# Recognition of the antitoxin GhoS by a nanobody: a case study in interface chemistry

The target is the endoribonuclease antitoxin GhoS of a type V toxin-antitoxin system from *Herbaspirillum*.

Target sequence: MNESYLVRVELHDAQWSHYETLHQQMARAGFSRAIRGDDGNLYQLPDATYTVQDSPASLQTVQNAAEAAARATGRKYGLISSNFKSASWNGLPIVPRSQRAA

Starting nanobody, numbered sequentially along the chain: QVQLVESGGGLVQAGGTLKLSCAASGSLSGIYDMAWYRQAPGKQRELVASIRILLGANYADSVKGRFTISKDNAENTLYLRMNSLKPEDTAVYYCKAEDSFGGREYSYWGQGTQVTVSS

Folding the sequences together gives this model.
């Protein structure tokens, strides 16, 4: 069965450029910085928070991919990966269709 | 830095089955996307199937339900199982890997394996 996952990454002693690398590497692995709601809209997640929804991957595979992205920054890091069946949020902006690729 | 070697091609009658293999060697730590392409004589190379580590498999419409892409991480080998083969599947099949090392994109191609489907 496919599952959805949420990942939060914190880079230690990092600058904006290290987070830019993190975002690029996470995106290339298939992670998104947004979460799709039941209404079909995409909502932008908080900083350095990522999802992959309806994934065939195991939690371990998701964790390994996220760690590879974090290691590419060259910085020490902490991260957590979790599956989820439901999620709730408030105060997240909707990603406009013209900005979905960002 | 990555070498790809395809095998498993050959001559098969329509309706038959083949299993292609693509053995990968070298540094694979940044490879998130592998795929099979094919090129028939006089035609442009086209995507057949791809597999992404987190997003799974994707297929060209012409092969959906007949072909299955898979990857064996322990052997670093990509597979394409081709069922219900048709003469239109005749082509040279190529393995591709895309690597994202150090923020740079690298594409690697194999040399290809011939698949010929006779009616």
């Amino acid at each position: 069965m496919n599952e959805s996952y949420l990942v939060r990454v914190e880079l230690h002693d990092a600058q904006w450029s290290h987070y830019e690398t993190l975002h690029q590497q996470m995106a290339r692995a298939g992670f998104s910085r947004a979460i799709r709601g039941d209404d079909g809209n995409l909502y932008q997640l908080p900083d350095a928070t990522y999802t992959v929804q309806d994934s065939p991957a195991s939690l371990q595979t998701v964790q390994n991919a996220a760690e590879a992205a974090a290691r590419a920054t060259g910085r020490k890091y902490g991260l957590i990966s979790s599956n989820f069946k439901s999620a709730s949020w408030n105060g997240l902006p909707i990603v406009p269709r013209s900005q979905r690729a960002a | 830095q990555v070498q790809l070697v395809e095998s498993g091609g050959g001559l098969v009658q329509a309706g038959g089955t083949l299993k292609l293999s693509c053995a990968a060697s070298g540094s694979l730590s940044g490879i998130y996307d592998m795929a099979w392409y094919r090129q028939a004589p006089g035609k442009q190379r086209e995507l057949v199937a791809s597999i992404r580590i987190l997003l799974g498999a994707n297929y060209a419409d012409s092969v959906k339900g007949r072909f299955t892409i898979s990857k064996d991480n322990a052997e670093n080998t990509l597979y394409l199982r081709m069922n219900s083969l048709k003469p239109e599947d005749t082509a040279v099949y190529y393995c591709k890997a895309e690597d994202s090392f150090g923020g740079r994109e690298y594409s690697y191609w194999g040399q290809g394996t011939q698949v010929t489907v006779s009616s």

All structures and outcomes here are computed, not measured: each reported effect rests on how a structure prediction model scored the interface.

## p.Leu54Gly

The variant p.Leu54Gly, modelled against the target, was a large regression from the running best, which at this point was the starting nanobody. Leu54 sits in CDR2. In the running best its side chain lay against a nonpolar patch of the target formed by Ala29, Phe31, Val62 and Ala65, while its backbone hydrogen-bonded to target Ser55. With Gly54 the model settled on no reliable placement, so no replacement contacts could be read. Glycine has no side chain to fill such a patch, which probably accounts for much of the loss. Leu54 was kept.

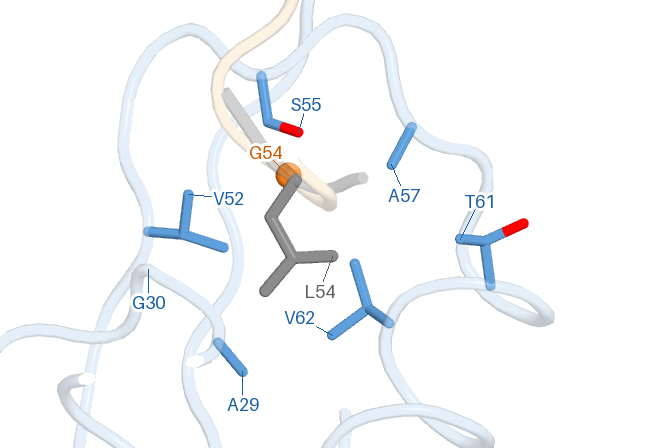
Close-up of p.Leu54Gly, with the old side chain in gray, the new one in orange and target residues, including Ala29, Val62 and Ser55, in blue. Each close-up shows one of several predicted models, with close polar atoms joined by dashes; the text goes by what most predictions agree on, which may be fewer bonds.

## p.Gly56Thr/p.Ser100Leu

The binder bearing p.Gly56Thr/p.Ser100Leu was predicted to engage the target less tightly than the running best did. Gly56, in CDR2, had only grazed target Pro56. Ser100, in CDR3, had hydrogen-bonded to target Gln25 and Arg28. The variant's pose was too uncertain to show what Thr56 or Leu100 did instead. One plausible factor is bulk, since threonine places a branched side chain where glycine had none. The two mutations came together, so the loss cannot be assigned to either, and both were dropped.

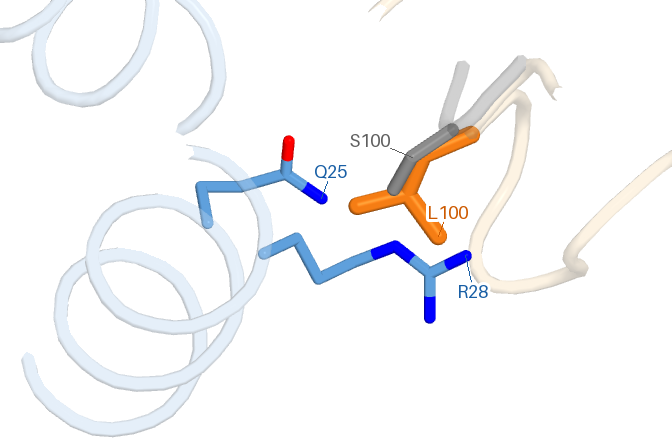
Close-up of p.Ser100Leu from the double variant, laid onto the earlier pose, with target Gln25 and Arg28.

## p.Tyr106Arg

Once p.Tyr106Arg was in the sequence, predicted affinity was higher. Residue 106 lies in CDR3, and neither Tyr106 nor Arg106 made a steady contact with the target in its model. Elsewhere, Ser100 lost its hydrogen bond to target Gln25, and Glu105 no longer packed against target Arg28. The listed contacts therefore do not explain the gain; if anything, they point the other way. As a single mutation, though, the predicted benefit belongs to it alone. Arg106 was carried forward in the new running best.

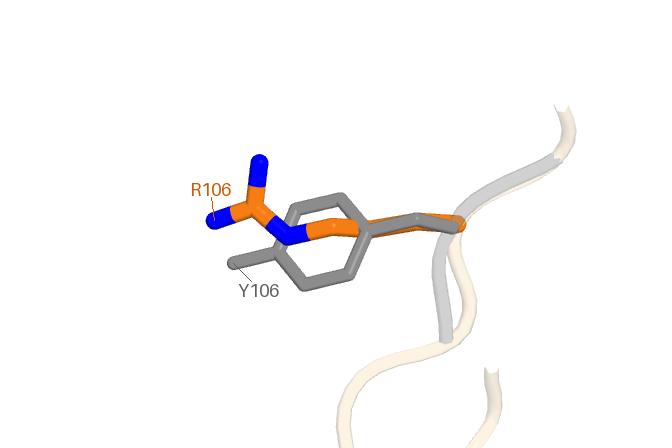
Close-up of p.Tyr106Arg, where no target residue is close enough to be drawn.

## p.Leu55Tyr/p.Gly103Leu

For the p.Leu55Tyr/p.Gly103Leu variant, the predicted strength of binding shrank by a wide margin. Leu55, in CDR2, had packed against target Gly30. Gly103, in CDR3, had made only light contact with target Gln25, Arg28 and Ala72. Neither Tyr55 nor Leu103 could be placed with confidence. Both replacements are larger than the residues they displaced, and the added bulk may not have been accommodated. Which of the two did more harm is unresolved. The running best kept Leu55 and Gly103.

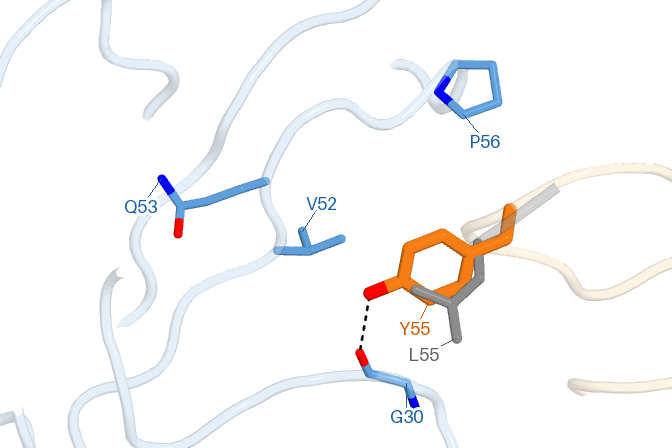
Close-up of p.Leu55Tyr from the double variant, with target Gly30, Val52, Gln53 and Pro56.

## p.Glu98Trp/p.Ser107Asp

With the variant p.Glu98Trp/p.Ser107Asp on the binder, predicted affinity increased relative to the running best. Both positions are in CDR3, and neither Glu98 nor Ser107 had held a steady contact. Trp98 now touched target Arg28 lightly, and Asp107 formed a salt bridge with the same arginine. Nearby, Phe101 came to pack on target Thr61, while CDR2 residue Ile53 gave up its own packing there. The pairing of negative Asp107 with positive Arg28 is a likely contributor, but the gain belongs to the pair as tested. Both mutations were carried forward.

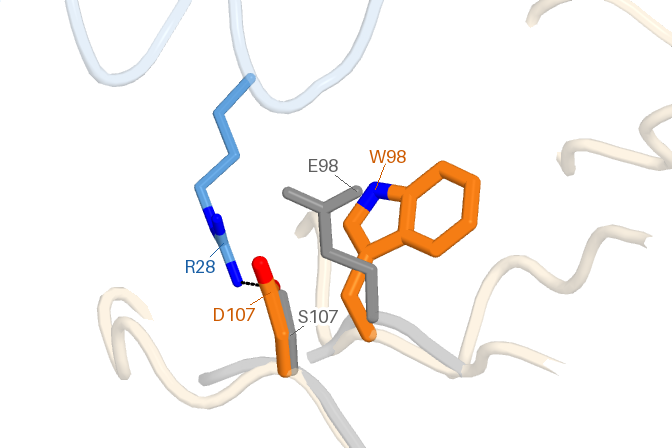
Close-up of p.Glu98Trp/p.Ser107Asp, with target Arg28.

## p.Gly30Ser

p.Gly30Ser in the binder was expected to leave affinity for the target essentially intact. The binder's Gly30 belongs to CDR1 and is not to be confused with the target's own Gly30. It had no steady contact with the target, and Ser30 acquired none. A small, polar residue replacing glycine away from the contact surface would be expected to matter little, and the prediction agreed. With no gain to justify the change, the running best kept Gly30.

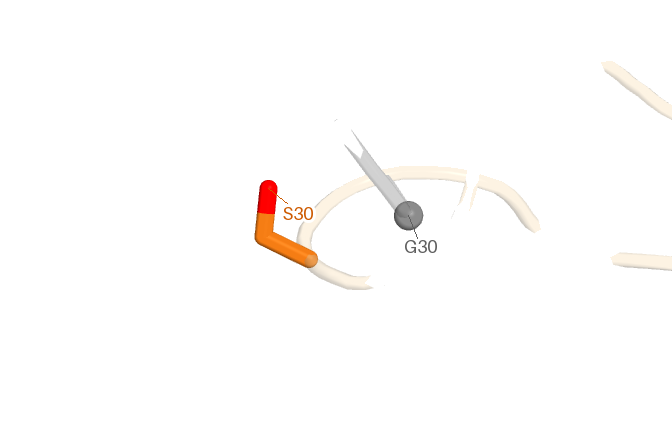
Close-up of p.Gly30Ser, where no target residue is close enough to be drawn.

## p.Ile53Leu/p.Ser100Lys

Modelled against the target, p.Ile53Leu/p.Ser100Lys was a regression from the running best. Ile53, in CDR2, had been in light contact with target Pro56, Ala57 and Thr61, and Leu53 packed more firmly on Thr61. In CDR3, Ser100 had brushed target Arg28 and Ala29, whereas Lys100 packed on Ala29. Phe101 moved its packing from target Thr61 to Ala68. The variant thus gained contacts yet was predicted to bind less well. A charged lysine set against small, nonpolar Ala29 may be a poor match, although the effect of Leu53 was not separated. Neither mutation was kept.

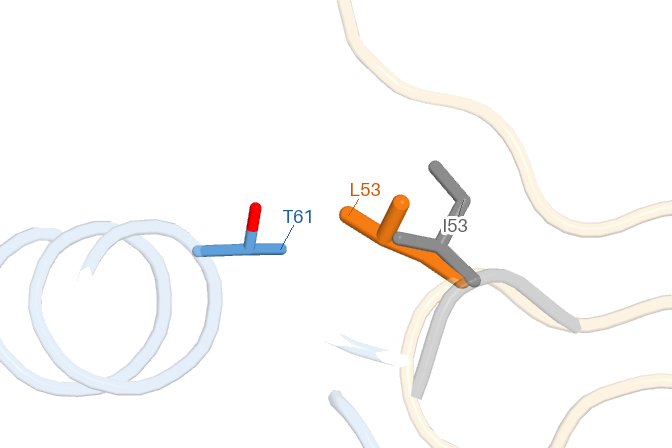
Close-up of p.Ile53Leu from the double variant, with target Thr61.

## p.Arg52Phe/p.Arg106Gln

The binder bearing p.Arg52Phe/p.Arg106Gln was predicted to engage the target much less tightly than the running best did. Arg52, in CDR2, had used its side chain to hydrogen-bond to the backbone of target Arg28. Arg106, in CDR3, had by now come into slight contact with that same target residue. No dependable pose emerged for Phe52 or Gln106. Phenylalanine's side chain cannot form the hydrogen bond that Arg52 made, which is a reasonable partial explanation. The contribution of Gln106 remains unknown. Both arginines stayed.

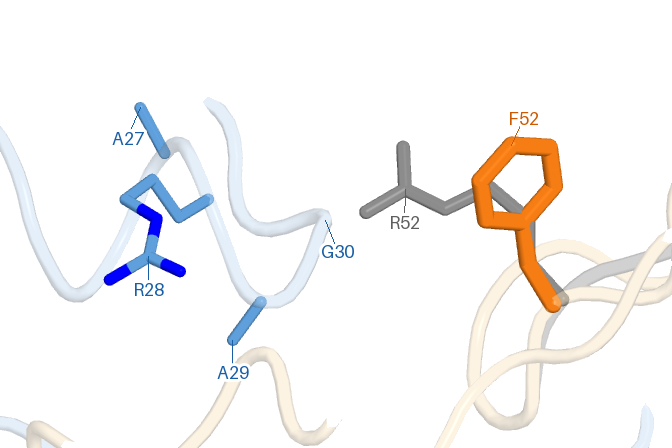
Close-up of p.Arg52Phe from the double variant, with target Ala27, Arg28, Ala29 and Gly30.

## p.Leu55Asp/p.Asp99Glu

Once p.Leu55Asp/p.Asp99Glu was in the sequence, predicted affinity was far lower. In CDR2, Leu55 had packed on target Gly30. In CDR3, Asp99 had hydrogen-bonded to target Arg28 through its backbone. Neither new residue had a trustworthy position in the model. Asp55 exchanged a nonpolar side chain for a charged one, probably a poor substitute in a packing role. Glu99 kept the negative charge but was longer, and its share of the loss cannot be separated. The running best was unchanged.

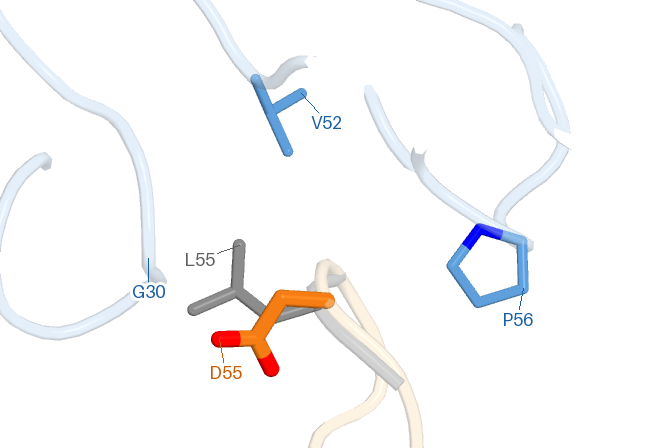
Close-up of p.Leu55Asp from the double variant, with target Gly30, Val52 and Pro56.

## p.Gly56Asn/p.Ser100Asp

For the p.Gly56Asn/p.Ser100Asp variant, the predicted strength of binding shrank sharply. Gly56 had only skimmed target Pro56, and Ser100 had made slight contact with target Arg28 and Ala29. The model gave no reliable view of Asn56 or Asp100. Negative Asp100 might have been expected to suit positive Arg28, but any such attraction did not rescue the variant. Added bulk at position 56 may again have been unwelcome, though this pair does not isolate it. Gly56 and Ser100 were retained.

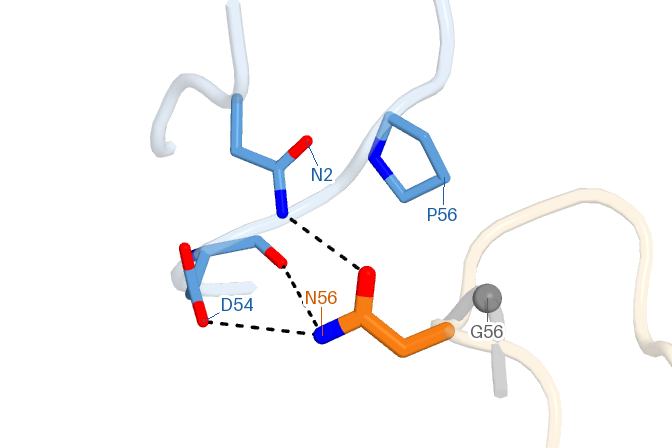
Close-up of p.Gly56Asn from the double variant, with target Asn2, Asp54 and Pro56.

## p.Leu55Tyr/p.Gly56Leu

With the variant p.Leu55Tyr/p.Gly56Leu on the binder, predicted affinity decreased greatly relative to the running best. These CDR2 neighbours had contributed packing on target Gly30, from Leu55, and a glancing touch on target Pro56, from Gly56. The pose was again too uncertain for new contacts to be described. Both side chains grew, so crowding is a plausible cause. Tyr55 had now been disfavoured with two different partners, but never tested alone. Leu55 and Gly56 remained in place.

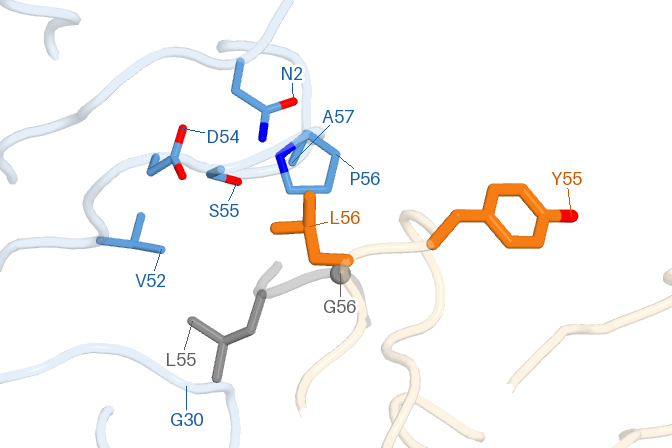
Close-up of p.Leu55Tyr/p.Gly56Leu laid onto the earlier pose, with target residues including Gly30, Val52 and Pro56.

## p.Ser100Ile/p.Glu105Val

p.Ser100Ile/p.Glu105Val in the binder was expected to raise affinity for the target. Both residues are in CDR3. Ser100 had only brushed target Arg28 and Ala29, while Ile100 packed on Ala29. Glu105 had hydrogen-bonded to target Gln25; Val105 instead hydrogen-bonded to target Arg28 through its backbone. Trp98 also gained a side-chain hydrogen bond to the backbone of Arg28, and Phe101 packed on target Asn64. Nonpolar Ile100 against nonpolar Ala29 is a sensible match, but the benefit cannot be divided between the two mutations. Both entered the new running best.

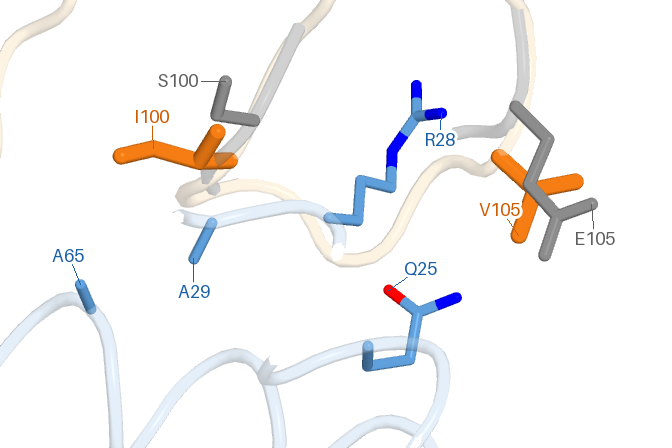
Close-up of p.Ser100Ile/p.Glu105Val, with target Gln25, Arg28, Ala29 and Ala65.

## p.Gly30Ser/p.Leu55Arg

Modelled against the target, p.Gly30Ser/p.Leu55Arg was a large regression from the running best. Ser30, in CDR1, still had no steady contact. In CDR2, Arg55 kept the packing on target Gly30 and added a side-chain hydrogen bond to that residue's backbone. Val105 also packed on target Arg28. Against this, Trp98 and Asp99 lost their hydrogen bonds to Arg28, and Phe101 left Asn64. The local gain evidently did not offset the losses in CDR3. Ser30 had been neutral alone in an earlier background, so Arg55 is the likelier culprit, though not a proven one. Neither mutation was adopted.

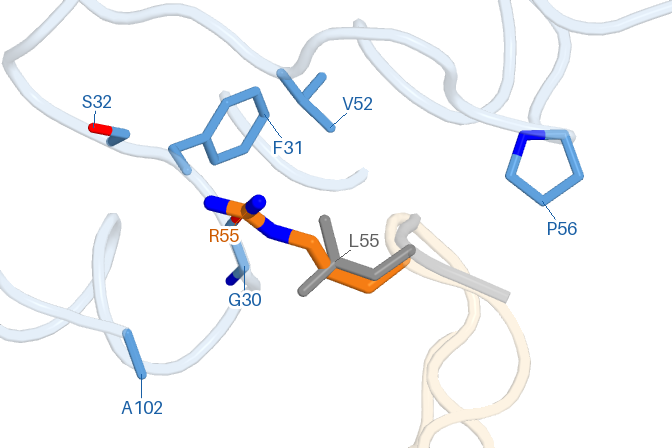
Close-up of p.Leu55Arg from the double variant, with target residues including Gly30, Phe31 and Pro56.

## p.Trp98Glu

The binder bearing p.Trp98Glu was predicted to engage the target much less tightly than the running best did. This single mutation restored the starting residue at position 98 within the improved CDR3. Trp98 had packed on target Arg28 and hydrogen-bonded to its backbone through the side chain. With Glu98 the pose became unreliable. Glutamate lacks the broad aromatic surface of tryptophan, and its charge, though opposite to arginine's, apparently did not compensate. The result isolates the value of Trp98 in this background, and Trp98 was kept.

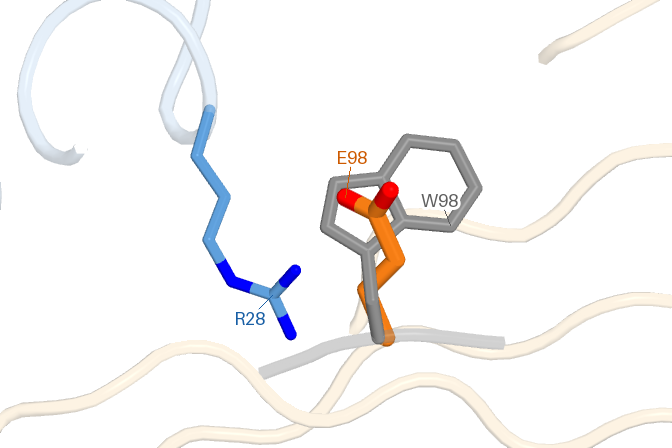
Close-up of p.Trp98Glu laid onto the earlier pose, with target Arg28.

## p.Val105Gln

Once p.Val105Gln was in the sequence, predicted affinity was lower. Val105 had hydrogen-bonded to target Arg28 through its backbone, whereas Gln105 merely grazed that residue. Ile100 now packed on Arg28, and the backbone of Gly103 hydrogen-bonded to target Gln25 and Arg28. In exchange, Trp98 lost both its packing and its hydrogen bond to Arg28, and Asp99 lost its backbone hydrogen bond. Replacing a nonpolar residue with a polar one seems to have favoured a different, less productive CDR3 arrangement. Val105 stayed.

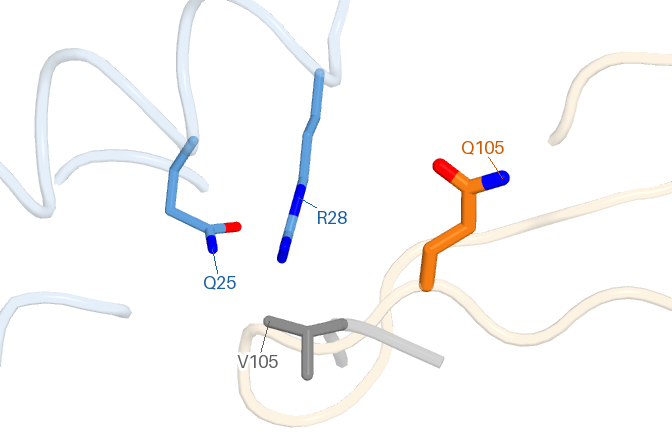
Close-up of p.Val105Gln, with target Gln25 and Arg28.

## p.Gly56Phe

For the p.Gly56Phe variant, the predicted strength of binding shrank severely. Gly56 had made only slight contact with target Pro56, and Phe56 could not be placed with confidence. An aromatic ring next to proline can be favourable in other settings, but here the large side chain was probably too bulky. This mutation stood alone, so the loss is attributable to position 56 itself. Gly56 was retained.

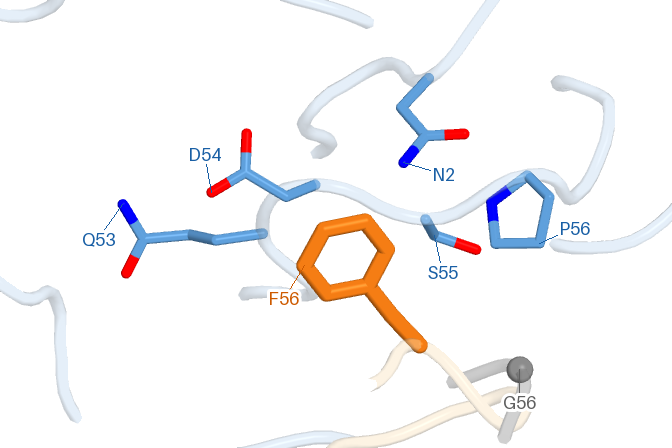
Close-up of p.Gly56Phe, with target residues including Asp54, Ser55 and Pro56.

## The overall best design

The overall best was the running best that carried p.Glu98Trp/p.Ser100Ile/p.Glu105Val/p.Tyr106Arg/p.Ser107Asp. It was predicted to bind far better than the starting nanobody, with moderate confidence in its modelled interface.

Final nanobody: QVQLVESGGGLVQAGGTLKLSCAASGSLSGIYDMAWYRQAPGKQRELVASIRILLGANYADSVKGRFTISKDNAENTLYLRMNSLKPEDTAVYYCKAWDIFGGRVRDYWGQGTQVTVSS

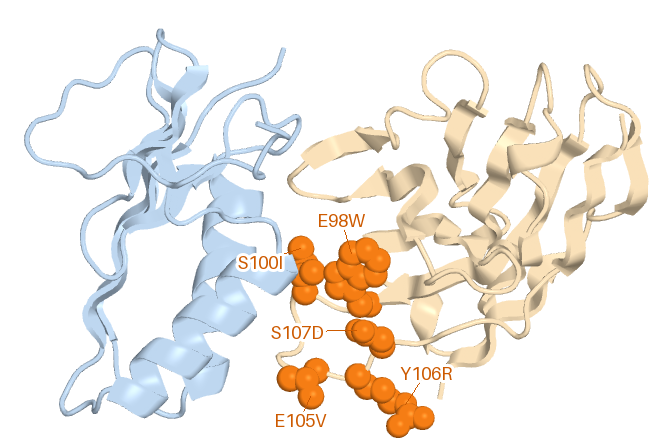
The whole final complex, with the target in pale blue, the binder in pale orange and the side chains that differ from the start as orange spheres.

## What this target wants from a binder

The predictions favor a binder that surrounds target Arg28 with CDR3 while CDR2 fills the neighbouring nonpolar surface. In CDR2, position 54 needs a nonpolar side chain large enough to reach Ala29, Phe31, Val62 and Ala65. Leucine also looks best at position 55, where tyrosine, aspartate and arginine all fared much worse, though always alongside another mutation. Position 56 should remain glycine: every larger residue tried there coincided with a loss, and phenylalanine failed alone. Arg52 is worth keeping for its side-chain hydrogen bond to the backbone of Arg28, although its replacement was tested only in a pair.

In CDR3, position 98 calls for tryptophan, and position 105 for valine rather than glutamine. Isoleucine at 100 and aspartate at 107 suit Ala29 and Arg28 respectively, but each arrived with a partner. Arg106 helped on its own, for reasons its initial contacts did not reveal. Phe101 was never varied; in the final model it packs on target Asn64 and Ala65, which argues for leaving it alone.

The predictions advise against bulk at position 56, polar or charged replacements at 55, and any change that pulls Trp98 and Asp99 away from Arg28. They also caution against counting contacts: several variants gained new ones and were still predicted to bind less well.